# Tuning a minibinder against a VRR-NUC domain protein

The target is a VRR-NUC domain-containing protein, possibly just one domain of it. Its binding site spans several β-strands, neighbouring helices and connecting loops, with a mix of hydrophobic and basic residues.

Target sequence: MDEESRIERHLRVSVKKMGGMAVKFTSPGLDGVPDRIVLLPGRKIAFVELKAPGKKPRPLQEKRMRQLMSLGFPVYVIDGVEQIGGVLDEICAT

The starting minibinder, 86 residues long: MKELIEALEDAIKRLEKRIKENPKEDLGYDGSIEVEVEAVDVEEDDDDEVTKTPTLKKGGKFSFAQFILKGLKSLLKFLKKKLAAQ

The two are predicted to dock like this:
């Protein structure tokens, strides 16, 4: 299992423990869109981009994240398992 | 599951309001739209495979906001179907 897949699994498990759901959101007709949606109780929703450690979003992915944020959606990039808890806490605080 | 559906419904409602208030804001057409938006299953959770996706043909103009809205509505339909099948 590669590092990105390990991060994905930890995210999915952690979100489920909080009563939420992490869903793969595939958008082949529009390149660069974050491929995960996190839903949490309390009407919380966020888009999440998973990256292998040390990898950064491509310029087009950054554009899509900015577009999503301008529409009112929180967007996060996770490239380490240690980041998951903090990101989920932030989503819950919104 | 109902709380998660509510979260998604709330997000869709907010996005629809934004689109209505700014109907031409995102006319940035990027030259082509590939054909599929999919919500795909989560491997080790109790989620089922999602088989229904919206499809768009090349040459159509489609705002970014409308594309996201379509994807969220597809996901909502999937979650409601999953809830109804329990």
């Amino acid at each position: 299992m590669d590092e990105e897949s390990r991060i994905e699994r930890h995210l999915r498990v952690s979100v489920k423990k909080m009563g939420g759901m992490a869903v793969k959101f595939t958008s082949p007709g529009l390149d660069g869109v974050p491929d995960r949606i996190v839903l949490l109780p309390g009407r919380k929703i966020a888009f999440v981009e998973l990256k292998a450690p040390g990898k950064k979003p491509r310029p087009l992915q950054e554009k899509r994240m900015r577009q999503l944020m301008s529409l009112g959606f929180p967007v996060y990039v996770i490239d380490g398992v240690e980041q998951i808890g903090g990101v989920l806490d932030e989503i819950c605080a919104t | 599951m109902k709380e998660l559906i509510e979260a998604l419904e709330d997000a869709i409602k907010r996005l629809e309001k934004r689109i209505k208030e700014n109907p031409k804001e995102d006319l940035g057409y990027d030259g082509s739209i590939e054909v599929e938006v999919e919500a795909v299953d989560v491997e080790e959770d109790d989620d089922d495979e999602v088989t229904k996706t919206p499809t768009l043909k090349k040459g159509g103009k489609f705002s970014f906001a409308q594309f996201i809205l379509k994807g969220l509505k597809s996901l909502l339909k999937f979650l409601k179907k999953k809830l109804a099948a329990q």

All structures and binding effects here, however plausible, are computed and have not been measured. Each mutant is compared with the parent sequence, meaning the best design up to that point.

## The binder's strands, loops and first helix

Pro54Ile, in the binder's second strand, is predicted to improve binding and joins the parent sequence. Neither residue makes steady contact with the target, so contacts don't explain the gain. Isoleucine may simply suit a strand better, since proline restricts the backbone and lacks an amide hydrogen.

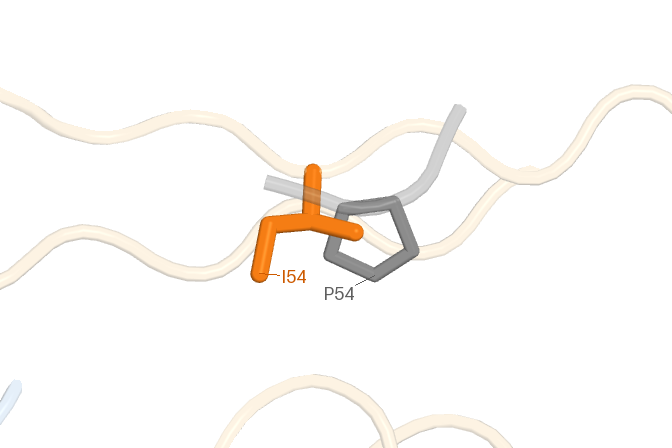
Pro54Ile, with the old side chain gray and the new one orange; target residues, blue in close-ups, are too distant to appear here. Throughout, dashed lines are the polar contacts of just the one model drawn; the description keeps to bonds found in a majority of the models.

The mutant with Ala7Tyr and Gly31Asn is predicted to bind worse and is dropped. Binder Ala7 rests against target Arg43, while tyrosine also reaches Leu40 and Pro41 and hydrogen-bonds to the Gly42 backbone. However, the binder shifts, and its Glu3, Leu4 and Asp10 lose packing on that same stretch, suggesting the ring displaces its neighbours. Binder Asn31, which loses glycine's faint touch on target Gly29, could also contribute.

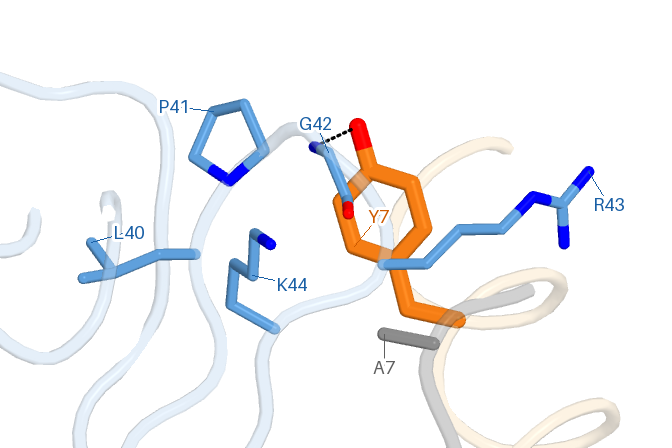
Ala7Tyr beside target residues Leu40 to Lys44.

Ile33Tyr leaves predicted binding about the same and is not kept. This binder loop residue goes from grazing target Thr26, Ser27 and Pro28 to lying against Leu30, apparently an even trade.

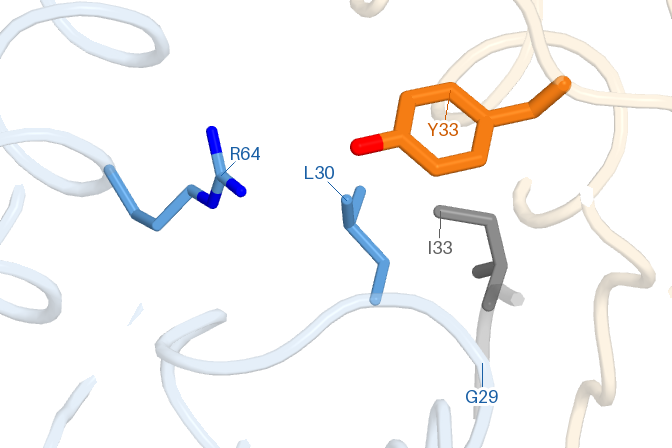
Ile33Tyr with target Gly29, Leu30 and Arg64.

With Asp47Gln, the modelled interface is essentially unchanged, so aspartate stays. Binder Asp47 only brushes target Arg9, and glutamine finds no steady partner, so little seems at stake in this parent sequence.

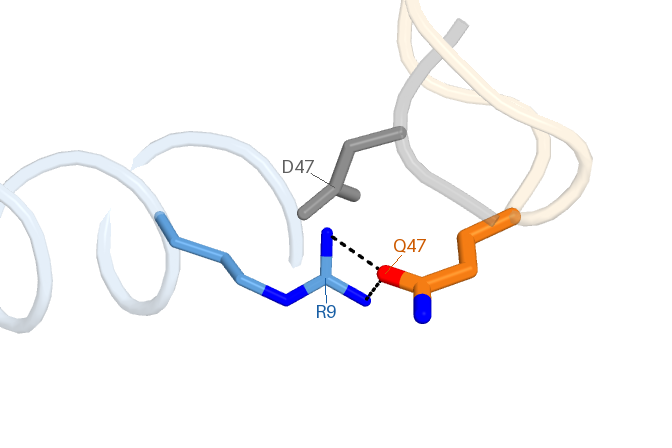
Asp47Gln near target Arg9.

Combining Glu34Asp, Val40Ser and Ile54Pro makes the design less likely to bind, by the model, and none is retained. The pose moves, and binder residue 34 loses its backbone hydrogen bond with target Thr26 and its packing against Pro28. Binder Ser40 also lacks valine's contact with target Lys16. Because the proline undoes an earlier gain, the other swaps can't be assigned the blame.

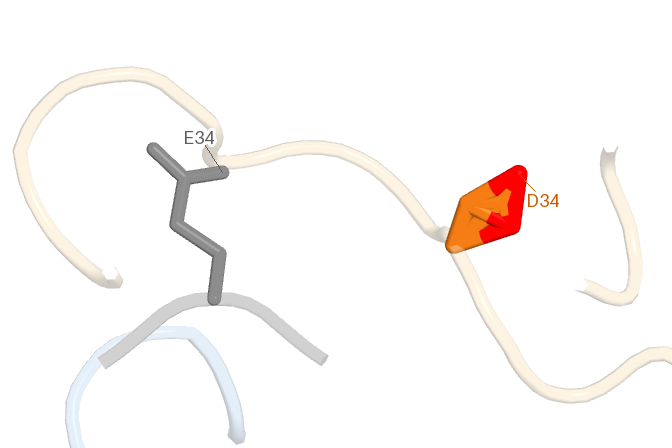
Glu34Asp, with no target residue close enough to draw.

The modelled interface deteriorates sharply with Glu36Asp, Val40Ile and Leu72Lys, which are discarded. In the parent sequence, Glu36 makes a backbone hydrogen bond and a salt bridge with target Lys24, Val40 touches target Lys16, and Leu72 meets target Phe73. The mutant cannot be placed reliably, so its contacts are unknown. Pushing a charge into a hydrophobic patch is a plausible cause, though the strand swaps may matter too.

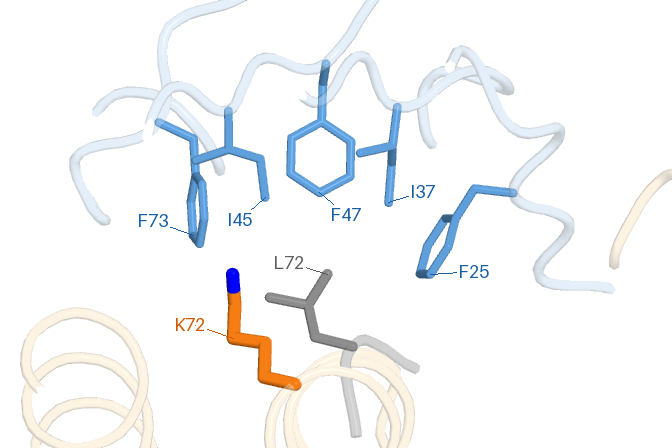
Leu72Lys, laid onto the parent's pose, among target Phe25, Ile37, Ile45, Phe47 and Phe73.

Val35Ala with Leu83Glu is predicted to bind about as well as the parent sequence, which stays in place. Binder residue 35 loses its packing against target Phe25, while residue 83 has no steady contact in either form. The pose shifts, and new contacts may compensate, including a hydrogen bond from the binder's Gly28 backbone to target Gln67.

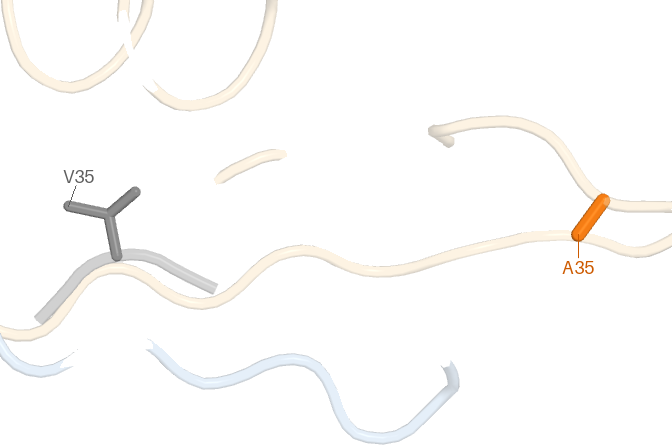
Val35Ala, with no target residue within drawing range.

## The helical face of the interface

Arg18Leu plus Asp45Glu makes no appreciable difference to predicted binding and is not adopted. Binder Leu18 keeps arginine's packing against target Leu71 but loses the hydrogen bond to the Ser70 backbone, which therefore looks dispensable here. Neither acid at binder position 45 holds a steady contact.

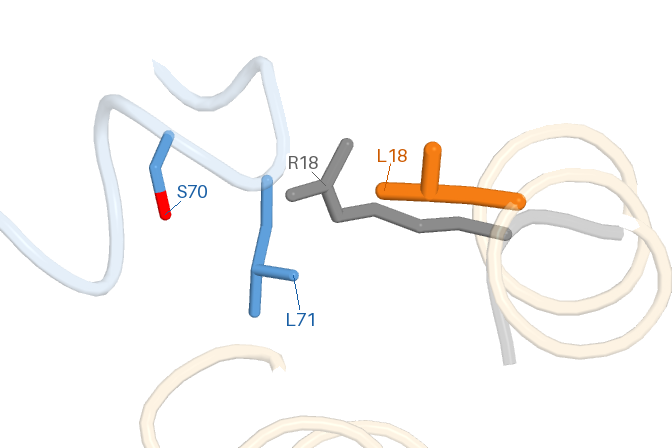
Arg18Leu next to target Ser70 and Leu71.

The mutant carrying Ala7Thr, Asp26Tyr and Gly31Trp is predicted to bind better and becomes the parent sequence. In a shifted pose, binder Thr7 keeps alanine's contact with target Arg43, adds Lys44, and hydrogen-bonds to the backbones of Leu40 and Arg43. A compact hydroxyl-bearing side chain may fit this loop more easily than tyrosine does.

Binder Asp26 has no steady partner, whereas Tyr26 hydrogen-bonds to target Ser70 and lies against Ser70 and Leu71. Binder Trp31 covers target Gln67, Ser70 and Leu71, where glycine only grazes Gly29. The rings probably help shield this helix from water, but no swap is tested alone.

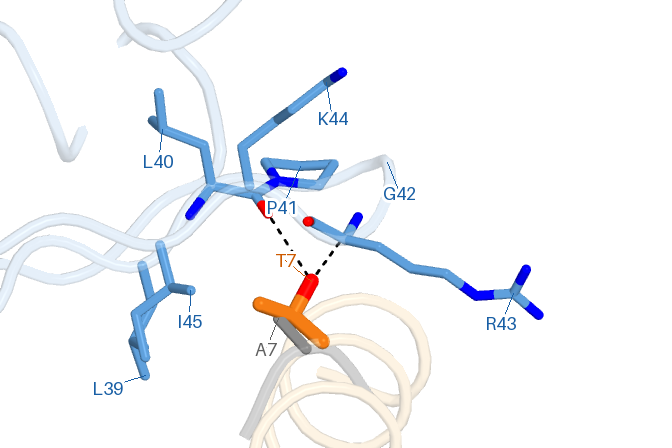
Ala7Thr alongside target residues Leu39 to Ile45.

Leu79Lys, in the binder's third helix, is predicted to impair binding, so leucine remains. Both side chains touch target Met21. A contact can persist while its chemistry worsens: a flexible, charged lysine is probably a poorer partner for methionine than leucine is.

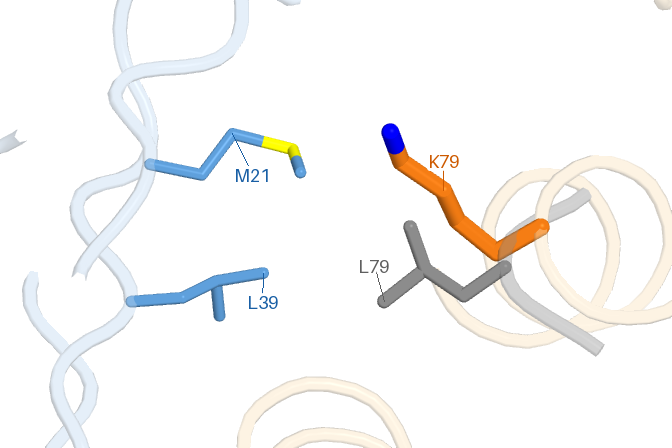
Leu79Lys with target Met21 and Leu39.

Thr7Gln with Phe67Val is far less likely to bind, by the model, and is set aside. Binder Gln7 still hydrogen-bonds to the backbone of target Leu40 but no longer to that of Arg43, and nearby binder Leu4 loses target Leu40 and Pro41. Binder Phe67 spans target Phe25, Ser27 and Leu30, whereas valine reaches only Leu30. A poorer fit at the loop, an underfilled hydrophobic patch, or both could be responsible.

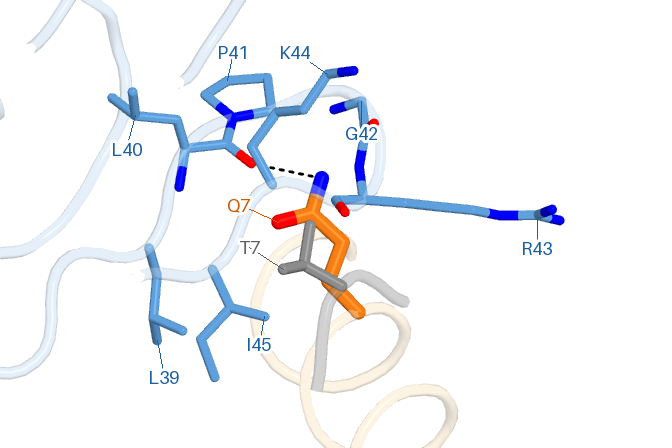
Thr7Gln alongside target residues Leu39 to Ile45.

Swapping in Arg14Tyr and Tyr26Asn makes the modelled interface deteriorate, and the parent sequence stands. Binder Arg14 only skims target Arg43, Ile45 and Gly72, while tyrosine packs against Leu71 and hydrogen-bonds to its backbone. Binder Asn26, though, gives up the hold on target Ser70 and Leu71, and binder Leu72 loses target Phe73. These losses seem to outweigh the additions.

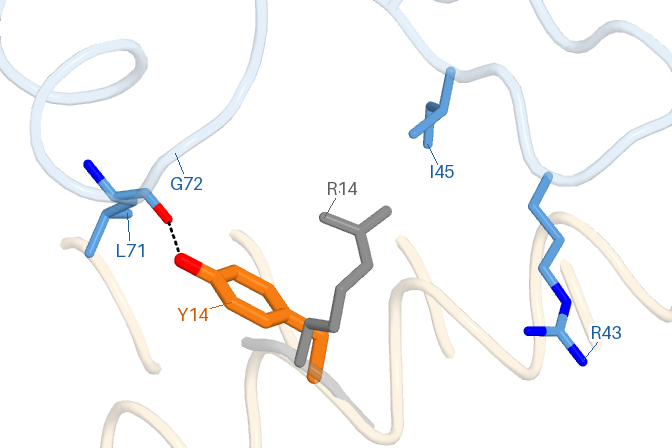
Arg14Tyr with target Arg43, Ile45, Leu71 and Gly72.

## The second strand and its surroundings

Together, Glu49Asp and Lys52Leu are predicted to improve binding greatly, and both are carried forward. Binder Glu49 touches target Arg12 and forms a salt bridge with Arg36, but sits near the like-charged Glu8. The shorter aspartate bridges both arginines without that close approach.

Binder Leu52 keeps lysine's backbone hydrogen bonds with target Lys24 and Thr26 and adds packing against Phe25. Nearby, the binder's Ile54 backbone now hydrogen-bonds to target Ser27. Better charge placement and hydrophobic cover plausibly settle the paired strands, though the swaps' shares can't be separated.

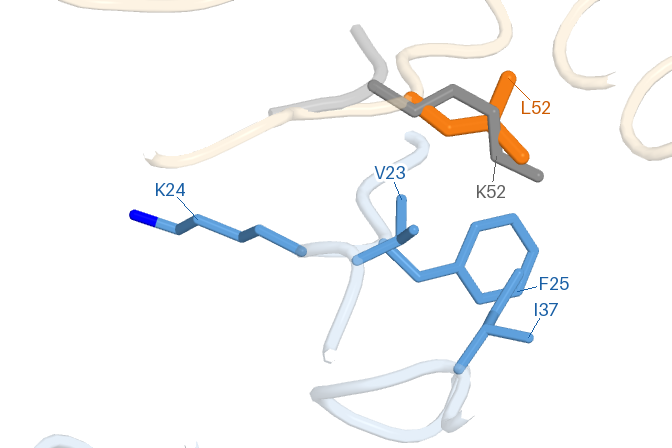
Lys52Leu with target Val23, Lys24, Phe25 and Ile37.

Predicted binding holds level with Thr55Lys and Ser74Ala, and neither is kept. These binder positions have no steady target contact before or after, which fits their tolerance.

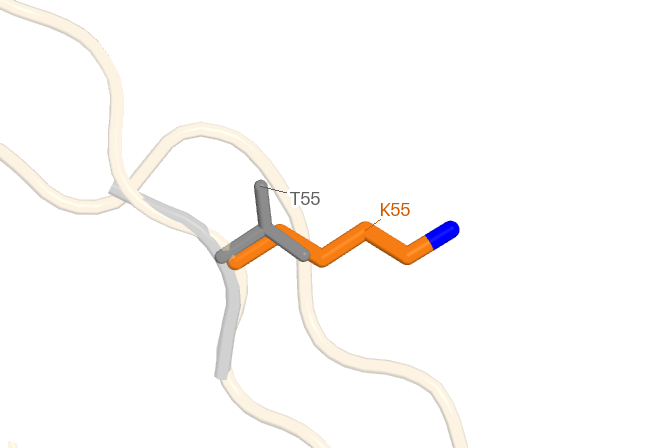
Thr55Lys, with no target residue near enough to show.

Asp47Trp is predicted to bind worse and is dropped. The backbone of binder Asp47 now hydrogen-bonds to target Arg12, which tryptophan only grazes. Bulk or lost charge may unsettle the loop. The neutral Asp47Gln result comes from a parent sequence lacking this bond, so it can't tell these explanations apart.

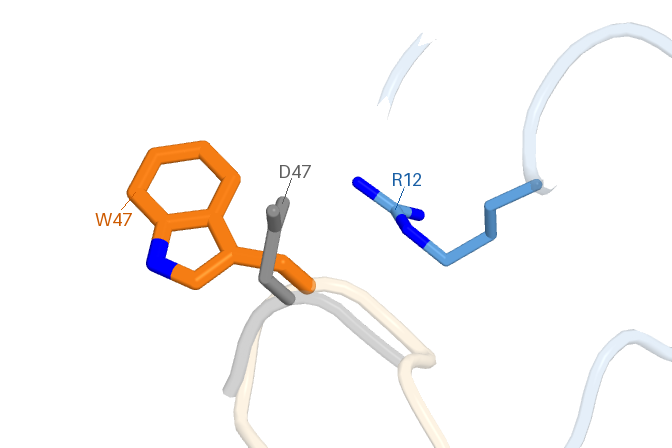
Asp47Trp near target Arg12.

With Ala11Trp, Thr51Asp and Thr53Leu, the design is much less likely to bind, by the model, and the swaps are rejected. Locally, little looks amiss. Binder Trp11 keeps target Ile45 and adds Phe73 and a hydrogen bond to the Arg43 backbone, Asp51 still touches target Lys24, and Leu53 adds target Pro28 to Thr26. Elsewhere, the binder loses Asp47's hydrogen bond to target Arg12, Asp49's salt bridge with target Arg36 and Ile54's hydrogen bond to target Ser27. That suggests a loosened strand, though no single swap can be blamed.

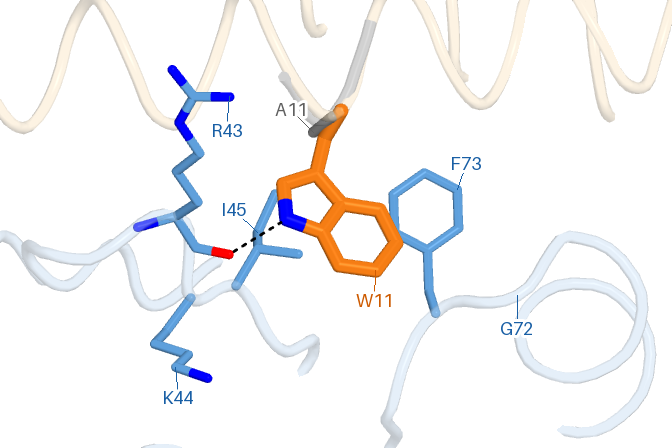
Ala11Trp among target Arg43, Lys44, Ile45, Gly72 and Phe73.

## What this target wants

The best design overall carries Ala7Thr, Asp26Tyr, Gly31Trp, Glu49Asp, Lys52Leu and Pro54Ile. It is predicted to bind far better than the start, with a confidently modelled interface.

Final sequence: MKELIETLEDAIKRLEKRIKENPKEYLGYDWSIEVEVEAVDVEEDDDDDVTLTITLKKGGKFSFAQFILKGLKSLLKFLKKKLAAQ

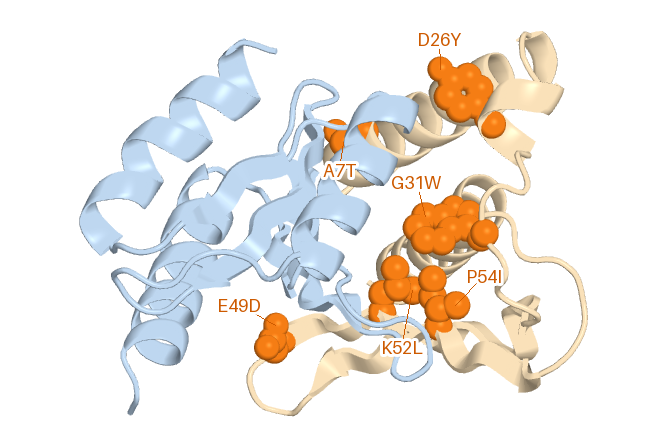
The final complex, with the target pale blue, the binder pale orange and side chains that differ from the start as orange spheres.

The predictions favor a binder strand paired with target Lys24 to Thr26, with hydrophobic side chains at binder positions 52 and 54 covering target Phe25. A short acid at binder position 49 suits target Arg12 and Arg36.

They also favor a nonpolar face on the third helix. Binder Phe64, Phe67, Ile68 and Leu72 cover the target patch around Phe25, Leu30, Leu68, Leu71 and Phe73, while binder Leu75 and Leu79 meet target Val23 and Met21.

At the rim, the favored design has a small hydrogen-bonding residue at binder position 7 for the backbone of target Leu40 and Arg43, with binder Leu4 packed alongside, and a tyrosine at 26 for target Ser70 and Leu71. Binder Trp31 has no steady contact in the final model, so its role is uncertain.

The predictions argue against proline at binder position 54, lysine on the nonpolar face and tryptophan at 47. Less certainly, since the swaps come in groups, they disfavor larger residues at 7 and 11 and smaller ones at 26 and 67. Extra contacts at one position are a poor guide unless the rest of the modelled interface stays in place.